Researcher: The target is a Lachnospiraceae nucleotidyl transferase of the AbiEii/AbiGii toxin family: MEDRYLSLWTYNLETLLAEKLETIMSRGTANTRMRDFYDIHILLSQKQPDETTFRAAFQATSRKRNAEGKIPDLEKILNAVKKSEAMDRSWENYKNSSYFVENLSWTQVMESVLQLAEKIV

The starting binder is a nanobody: QVQLQESGGGLVQAGGSLRLSCTASGRTSSIKGMGWFRQAPGKEREFVATVRWKLGITDYADSVKGRFTISRDNAKNTVYLQMNSLKPEDTAVYYCAARGYPGTTLSLTEIYWGQGTQVTVSS

Predicted starting complex, target first:
């Protein structure tokens, strides 16, 4: 019952953001986890991560998930995701099915993702 | 303080090409993106192209896609706009713009503007 709250207390902002960004990097344009894009936007609007800690967390997450090899391609991956009409449509569907995600465009949520990714490079 | 210096404007016939340059000086470490806007007489300033400084991701106005190419040289703090297949409607003052964050935030940024360079495309 309380495992969810214990998980939230043991994760810091930087680790949470690192895991979500790694998932976006690894899944690319095949990604169906629109909640991760929303979560990055909301979390960054509430608090900015420490860049050194975040960079270390992203590196550690990527190593644990065998995704370190994709890091040099992050720019290409995110550009493809940003410009994908299929991803834009998936976001619109997610937005329309979620009462709390009003007036947040794909362009706006991707700006948050890109600003987070710029902390890595 | 960031200062922007444009160059490369001029007069060219329709179908021709021009290459604009913009070099940033001052506190350039705060720059997160650079781009170009333009303003024709009697019209509002409009977006042309932008490039993110670290990621290199570009965006273009629909009216210039396929004809204009933005690029950057981080070592020289310079952004370029290669303008091909120019049309009379491209005639405008072209302004270099730099976007900087006053920290590591996703909030509103400061925008720095150049003085502008005239591009005139004759038929």
């Amino acid at each position: 019952m309380e495992d969810r709250y214990l998980s939230l207390w043991t994760y810091n902002l930087e680790t949470l953001l690192a895991e979500k960004l790694e998932t976006i990097m690894s899944r690319g344009t095949a990604n169906t986890r629109m909640r991760d894009f929303y979560d990055i936007h909301i979390l960054l609007s509430q608090k900015q991560p420490d860049e050194t800690t975040f960079r270390a967390a992203f590196q550690a997450t990527s190593r644990k998930r065998n995704a370190e090899g994709k890091i040099p391609d992050l720019e290409k991956i995110l550009n493809a995701v940003k410009k994908s009409e299929a991803m834009d449509r998936s976001w619109e569907n997610y937005k329309n099915s979620s009462y709390f995600v009003e007036n947040l465009s794909w362009t706006q949520v991707m700006e948050s993702v890109l600003q987070l990714a710029e902390k890595i490079v | 303080q960031v200062q922007l210096q444009e160059s490369g404007g001029g007069l060219v016939q329709a179908g021709g090409s021009l290459r604009l340059s913009c070099t940033a000086s001052g506190r350039t470490s705060s720059i997160k993106g650079m781009g170009w806007f333009r303003q024709a007489p009697g019209k509002e300033r409009e977006f042309v192209a932008t490039v993110r400084w670290k990621l290199g991701i570009t965006d273009y106005a629909d009216s210039v896609k396929g004809r204009f190419t933005i690029s950057r040289d981080n070592a020289k703090n310079t952004v370029y706009l290669q303008m091909n297949s120019l049309k009379p409607e491209d005639t405008a003052v072209y302004y270099c713009a730099a976007r900087g964050y006053p920290g590591t935030t996703l909030s509103l940024t400061e925008i720095y503007w150049g003085q502008g360079t005239q591009v005139t495309v004759s038929s």

Where do they meet?

Modeller: On a mostly helical site. In the binder's CDR2 loop, Arg52 forms salt bridges with target Glu111 and Glu118, and Asp59 with target Lys82, while Leu55 lies against a patch including target Leu114 and Val121. CDR3 touches target Ser112 and Gln115. Numbering is sequential along each chain, not an antibody scheme. All structures and binding effects here are computed rather than measured.

Researcher: Binder Gly100 and Pro102 have no steady target contact. What happens to binding with G100E and P102S?

Modeller: Predicted binding improves, and both replacements are carried forward. Neither new residue makes a lasting contact, so the contacts don't explain the gain.

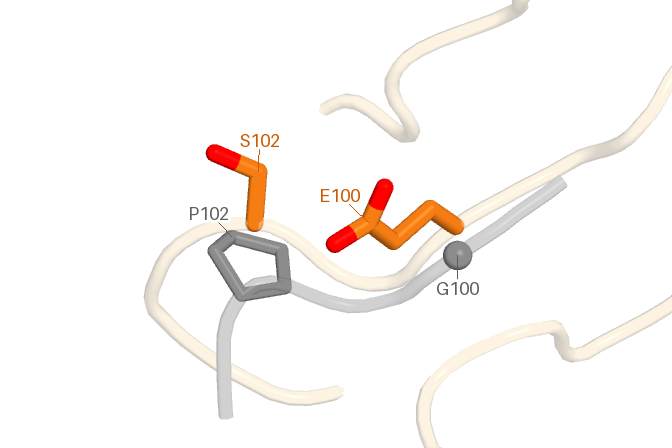
G100E and P102S, with old side chains gray and new ones orange; target residues, blue in close-ups, are too distant to appear. Dashes in these pictures mark polar contacts in a single prediction; the description keeps to bonds found in a majority of the models.

Researcher: Binder Asp59 pairs with target Lys82. Is D59N a gain-of-affinity replacement?

Modeller: No, predicted affinity falls sharply, and no reliable pose emerges. Asparagine has nearly the same shape but no charge, which suggests that the salt bridge matters.

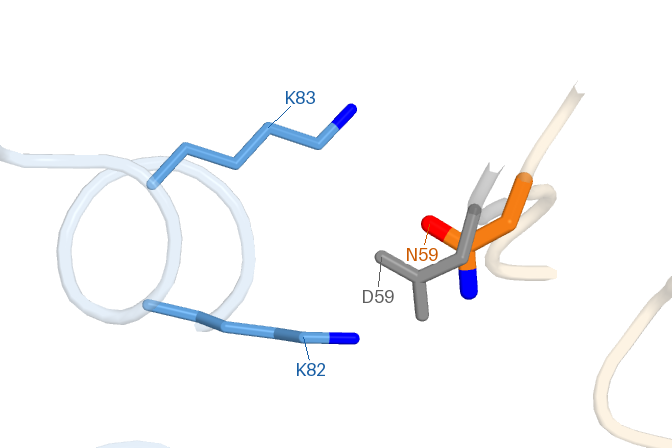
D59N beside target Lys82 and Lys83.

Researcher: The backbone of binder Thr58 hydrogen-bonds to target Lys83. Does the T58G variant bind less or more avidly than the running best?

Modeller: More avidly, by prediction, so T58G stays. The pose shifts, and Gly58 just grazes target Lys82. Glycine's flexibility may let the loop settle more comfortably.

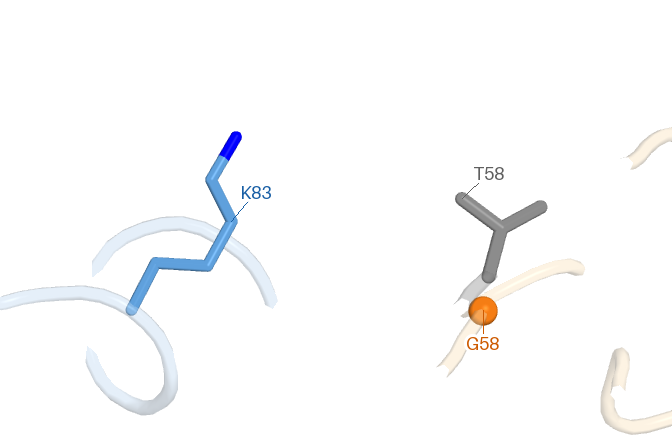
T58G beside target Lys83.

Researcher: Binder Arg52 and Asp59 make the salt bridges, Ile57 rests on target Leu78, Asn79 and Lys82, and Gly103 has no steady partner. Is R52L with I57A, D59Q and G103N an upgrade or a downgrade?

Modeller: A large predicted downgrade, with no dependable pose. Losing the charge pairs while shrinking a hydrophobic side chain probably removes too much, though the effects can't be separated.

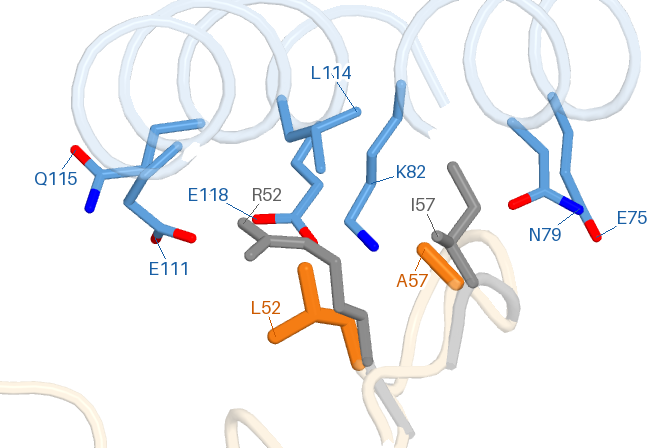
I57A and R52L overlaid on the earlier pose, near target Asn79, Lys82, Glu111, Leu114 and Glu118.

Researcher: R52W with G103R replaces the arginine bridging target Glu111 and Glu118, plus that unengaged glycine. Is my colleague right that this variant binds more poorly?

Modeller: Yes, far more poorly in the prediction. The pose shifts, with Trp52 lying across target Glu111, Leu114, Gln115 and Glu118, and Arg103 brushing target Gln48. Either the lost salt bridges or the bulky new arginine could be responsible.

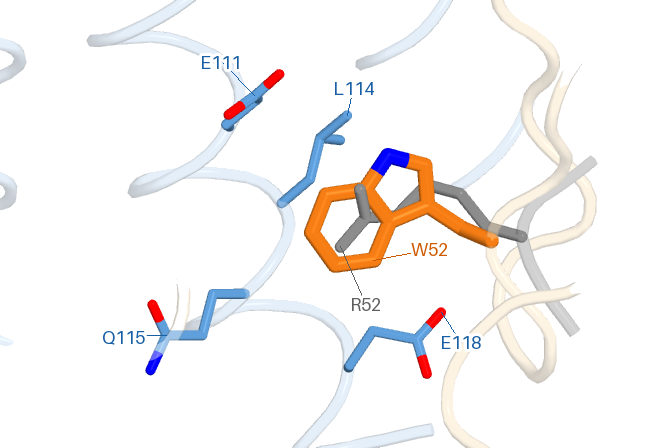
R52W with target Glu111, Leu114, Gln115 and Glu118.

Researcher: Binder Gly56 skims target Glu75, and Asp59 holds target Lys82. Is G56S with D59M better, worse or the same?

Modeller: Predicted binding is much worse. Ser56 makes a backbone hydrogen bond to target Glu75, and Met59 leans on target Lys82, Thr107 and Glu111. These contacts apparently can't replace the charge pair.

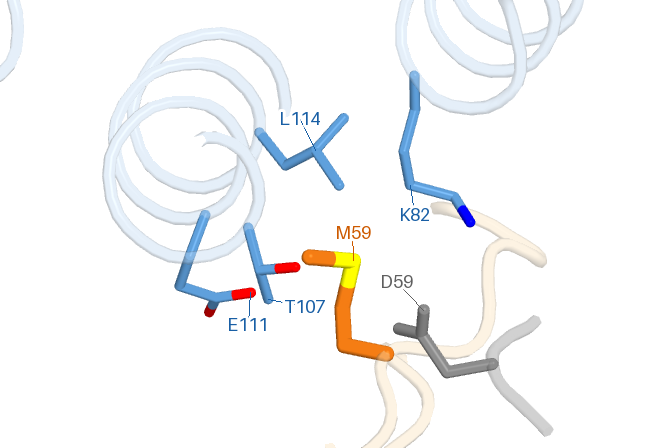
D59M with target Lys82, Thr107, Glu111 and Leu114.

Researcher: Binder Lys54 rests on target Glu118 and Val121, Gly58 and Asp59 meet target Lys82, and Ser102 has no steady contact. What happens with K54R, G58D, D59W and S102H?

Modeller: Binding is expected to deteriorate greatly, and the binder can't be placed reliably. The variant loses both the helpful glycine and the Asp59 salt bridge, and either loss could contribute.

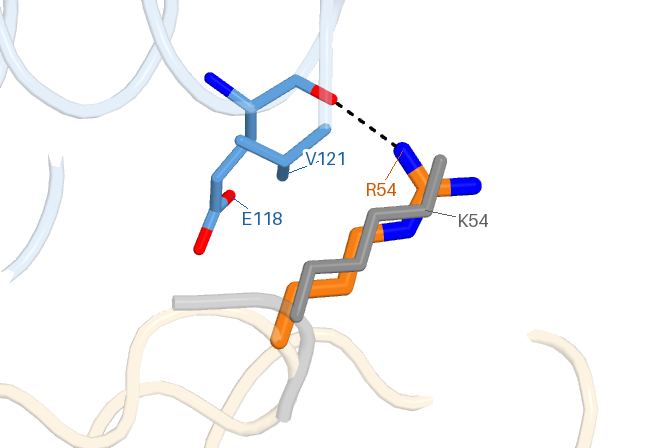
K54R beside target Glu118 and Val121.

Researcher: Binder Lys54 and Leu55 both touch target Glu118 and Val121, and the leucine also reaches target Leu114. Does K54L with L55H gain affinity?

Modeller: No, modelled affinity drops steeply, leaving no trustworthy pose. The more polar histidine may suit that hydrophobic patch poorly, but K54L could share the blame.

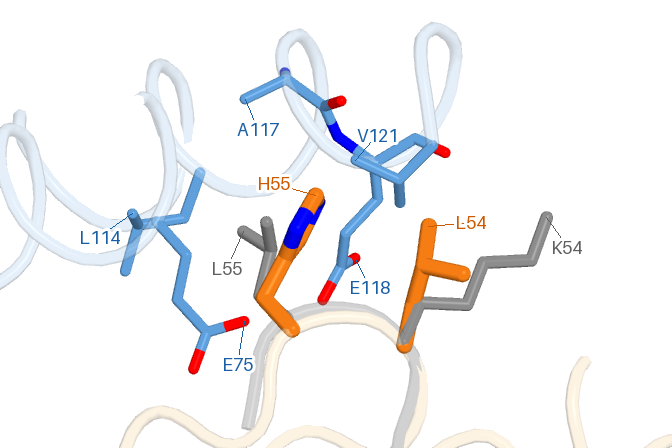
K54L and L55H overlaid on the earlier pose, near target Leu114, Glu118 and Val121.

Researcher: R52W alone gives up the salt bridges to target Glu111 and Glu118. Does it bind less or more avidly?

Modeller: About equally, by prediction, so the running best stands. Trp52 covers target Glu111, Leu114, Gln115 and Glu118, and binder Ser102 gains a hydrogen bond to target Glu118. Broad packing seems to offset the lost charge pairs, which points to G103R as the trouble in the earlier pairing.

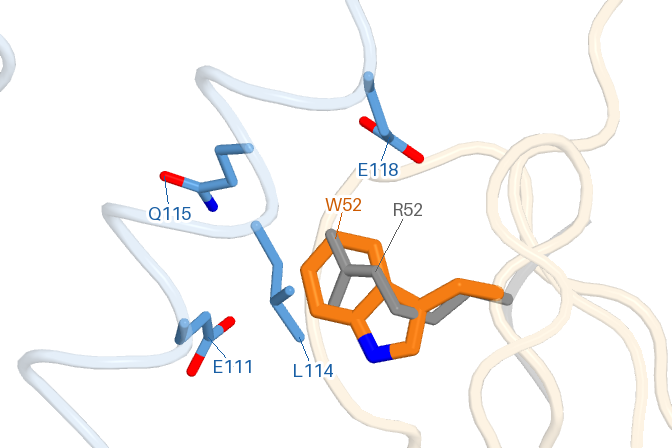
R52W against target Glu111, Leu114, Gln115 and Glu118.

Researcher: Binder Arg52 still has its salt bridges, while Thr104, Ser107 and Glu110 lack steady contacts. Is R52W with T104S, S107N and E110D an upgrade or a downgrade?

Modeller: A predicted upgrade, and all four join the running best. Trp52 covers the same patch, and Ser104 hydrogen-bonds to target Glu111 through both backbone and side chain. Binder Asn107 and Asp110 remain unengaged. Since R52W alone is level, the serine's bonds are a plausible source of the gain, though no variant isolates T104S.

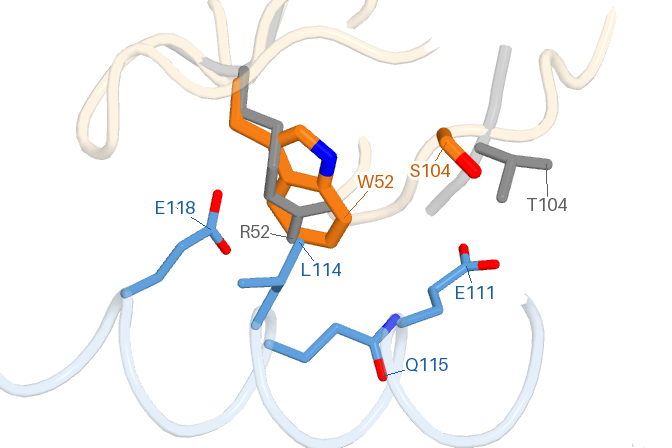
R52W and T104S with target Glu111, Leu114, Gln115 and Glu118.

Researcher: Binder Trp52 and Leu55 now both cover target Leu114, Asp59 pairs with target Lys82, and Ser102 hydrogen-bonds to target Gln115 and Glu118. My colleague expects weaker binding from W52Y, L55A, D59E and S102A. Is that so?

Modeller: Yes, predicted binding is far weaker, with no convincing pose. Smaller side chains at 52 and 55 probably cover less surface, and Ala102 has no hydroxyl. Glutamate keeps the charge at 59, but its extra length can't be judged separately.

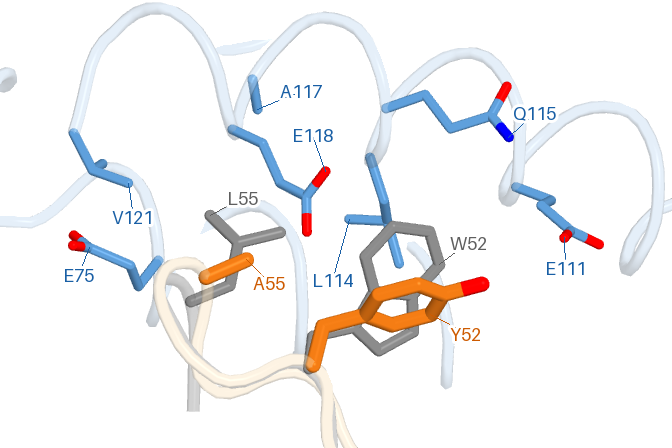
W52Y and L55A overlaid on the earlier pose, near target Glu111, Leu114, Glu118 and Val121.

Researcher: Binder Lys54 touches target Val121, Ser102 has those hydrogen bonds, and Gly103 and Thr105 graze target Glu111. Is K54R with S102R, G103D and T105K better, worse or the same?

Modeller: Much worse, as modelled. Arg54 gains a salt bridge with target Glu51 and hydrogen bonds to target Glu118, but approaches the target's positive Arg55. Binder Arg102 and Asp103 lose contact, Lys105 only skims target Gln48, and Ser104 loses its side-chain bond. Disrupting CDR3 probably outweighs the gains.

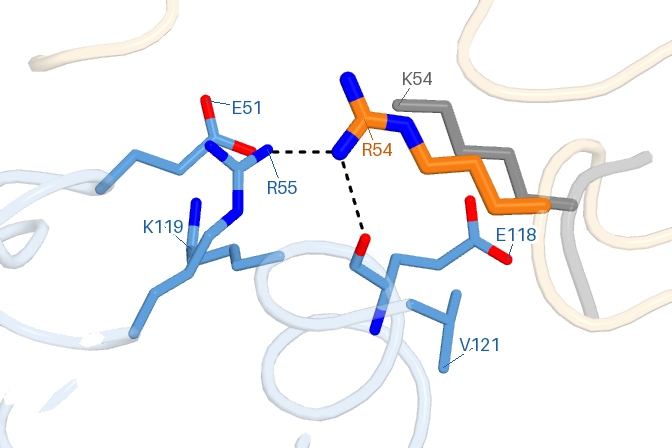
K54R among target Glu51, Arg55, Glu118 and Val121.

Researcher: Binder Ile57 lies on target Asn79, Lys82 and Leu114, Ser102 and Ser104 supply hydrogen bonds, and Thr105 brushes target Glu111. What happens with I57T, S102L, S104D and T105S?

Modeller: Predicted binding deteriorates badly, and the pose is uncertain. Both bonding hydroxyls disappear, and Asp104 might repel target Glu111.

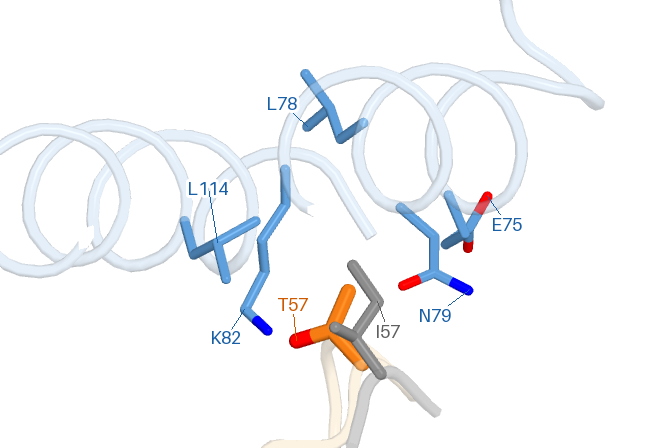
I57T overlaid on the earlier pose, near target Leu78, Asn79, Lys82 and Leu114.

Researcher: I57N with S104F changes only that isoleucine and the serine bonded to target Glu111. Does affinity rise?

Modeller: No, computed affinity is greatly reduced, with no credible pose. Asparagine may be too polar beside target Leu114, or phenylalanine too bulky for the serine's place.

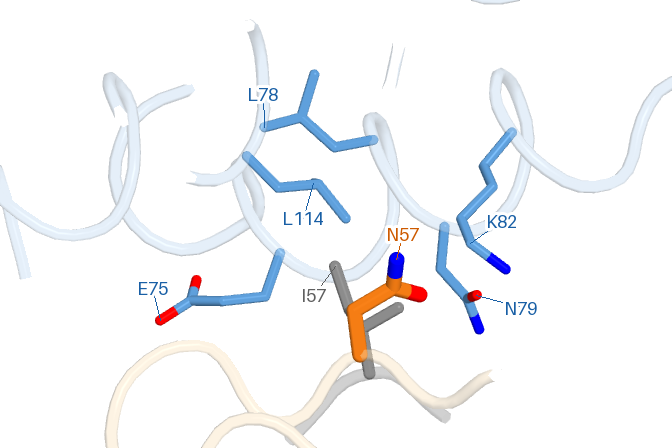
I57N overlaid on the earlier pose, beside target Asn79, Lys82 and Leu114.

Researcher: Binder Lys54 meets target Val121, Asp59 meets target Lys82, and Gly103 and Thr105 sit lightly against target Glu111. Does K54R with D59I, G103E and T105V bind less or more avidly?

Modeller: Far less avidly, in the prediction. The pose shifts, Arg54 again nears target Arg55, and Ile59 and Glu103 make only glancing contacts. Val105 gains a backbone hydrogen bond to target Glu111, but binder Ser102 and Ser104 each lose a bond. The missing salt bridge is again a likely contributor.

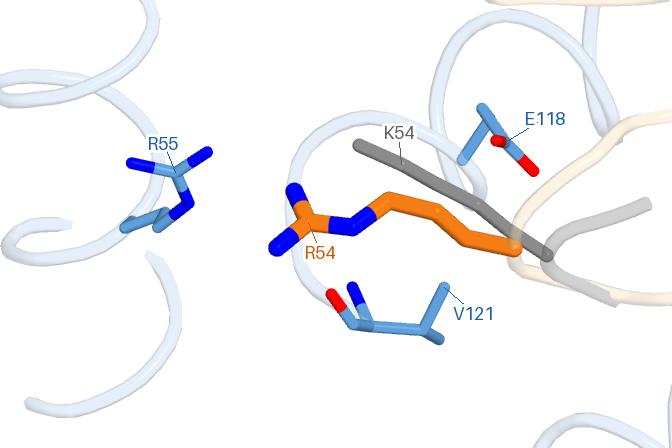
K54R with target Arg55, Glu118 and Val121.

Researcher: Binder Trp52 covers its patch, Gly103 grazes target Glu111 and Gln115, and Arg99 and Asn107 have no steady partners. Is W52R with R99S, G103E and N107S an upgrade or a downgrade?

Modeller: A predicted downgrade. Arg52 regains its salt bridges, but Glu103 brings negative charge near target Glu111 and Glu118, and binder Leu55 and Ile57 lose some contacts. Repulsion and altered packing may both count.

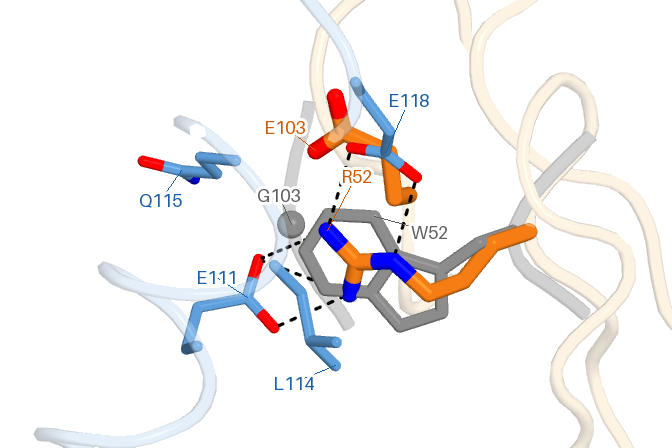
W52R and G103E with target Glu111, Leu114, Gln115 and Glu118.

Researcher: Binder Gly103 and Thr105 only brush target Glu111. Does G103R with T105R bind more poorly, as my colleague thinks?

Modeller: Yes, it is expected to bind much more poorly, and no reliable pose appears. Despite the acidic surface nearby, arginines may be too large here, or the loop may need glycine's flexibility.

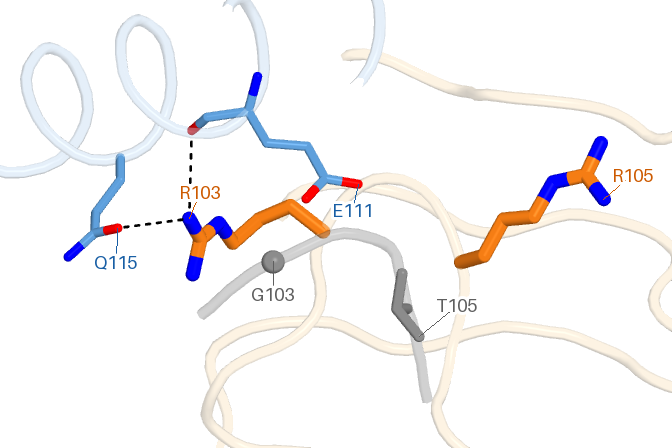
G103R and T105R beside target Glu111 and Gln115.

Researcher: Which design is best overall?

Modeller: The one carrying R52W, T58G, G100E, P102S, T104S, S107N and E110D. It is predicted to bind far better than the start, with moderate confidence in its interface: QVQLQESGGGLVQAGGSLRLSCTASGRTSSIKGMGWFRQAPGKEREFVATVWWKLGIGDYADSVKGRFTISRDNAKNTVYLQMNSLKPEDTAVYYCAAREYSGSTLNLTDIYWGQGTQVTVSS

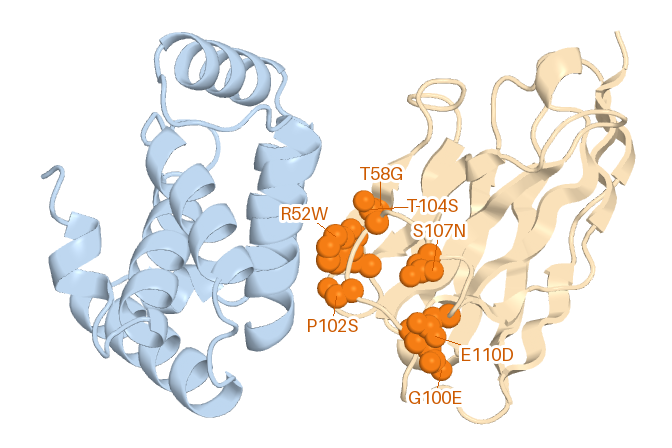
The final complex, target pale blue and binder pale orange, with side chains that differ from the start as orange spheres.

Researcher: What does this target want from a binder?

Modeller: The predictions favor a hydrophobic CDR2 face, with Trp52, Leu55 and Ile57 gathered around target Leu114, although arginine at 52 does about as well in a direct comparison. They favor Asp59 opposite target Lys82, flexible Gly58 beside it, and Lys54 against target Val121. In CDR3 they favor small hydrogen-bonding residues: Ser102 for target Gln115 and Glu118, and Ser104 for target Glu111.

The clearest thing to avoid is losing the negative charge at binder position 59. Less certainly, because the evidence comes from combined replacements, the predictions disfavor smaller or polar residues at 55 and 57, arginine at 54, and bulky or charged residues from 102 to 105.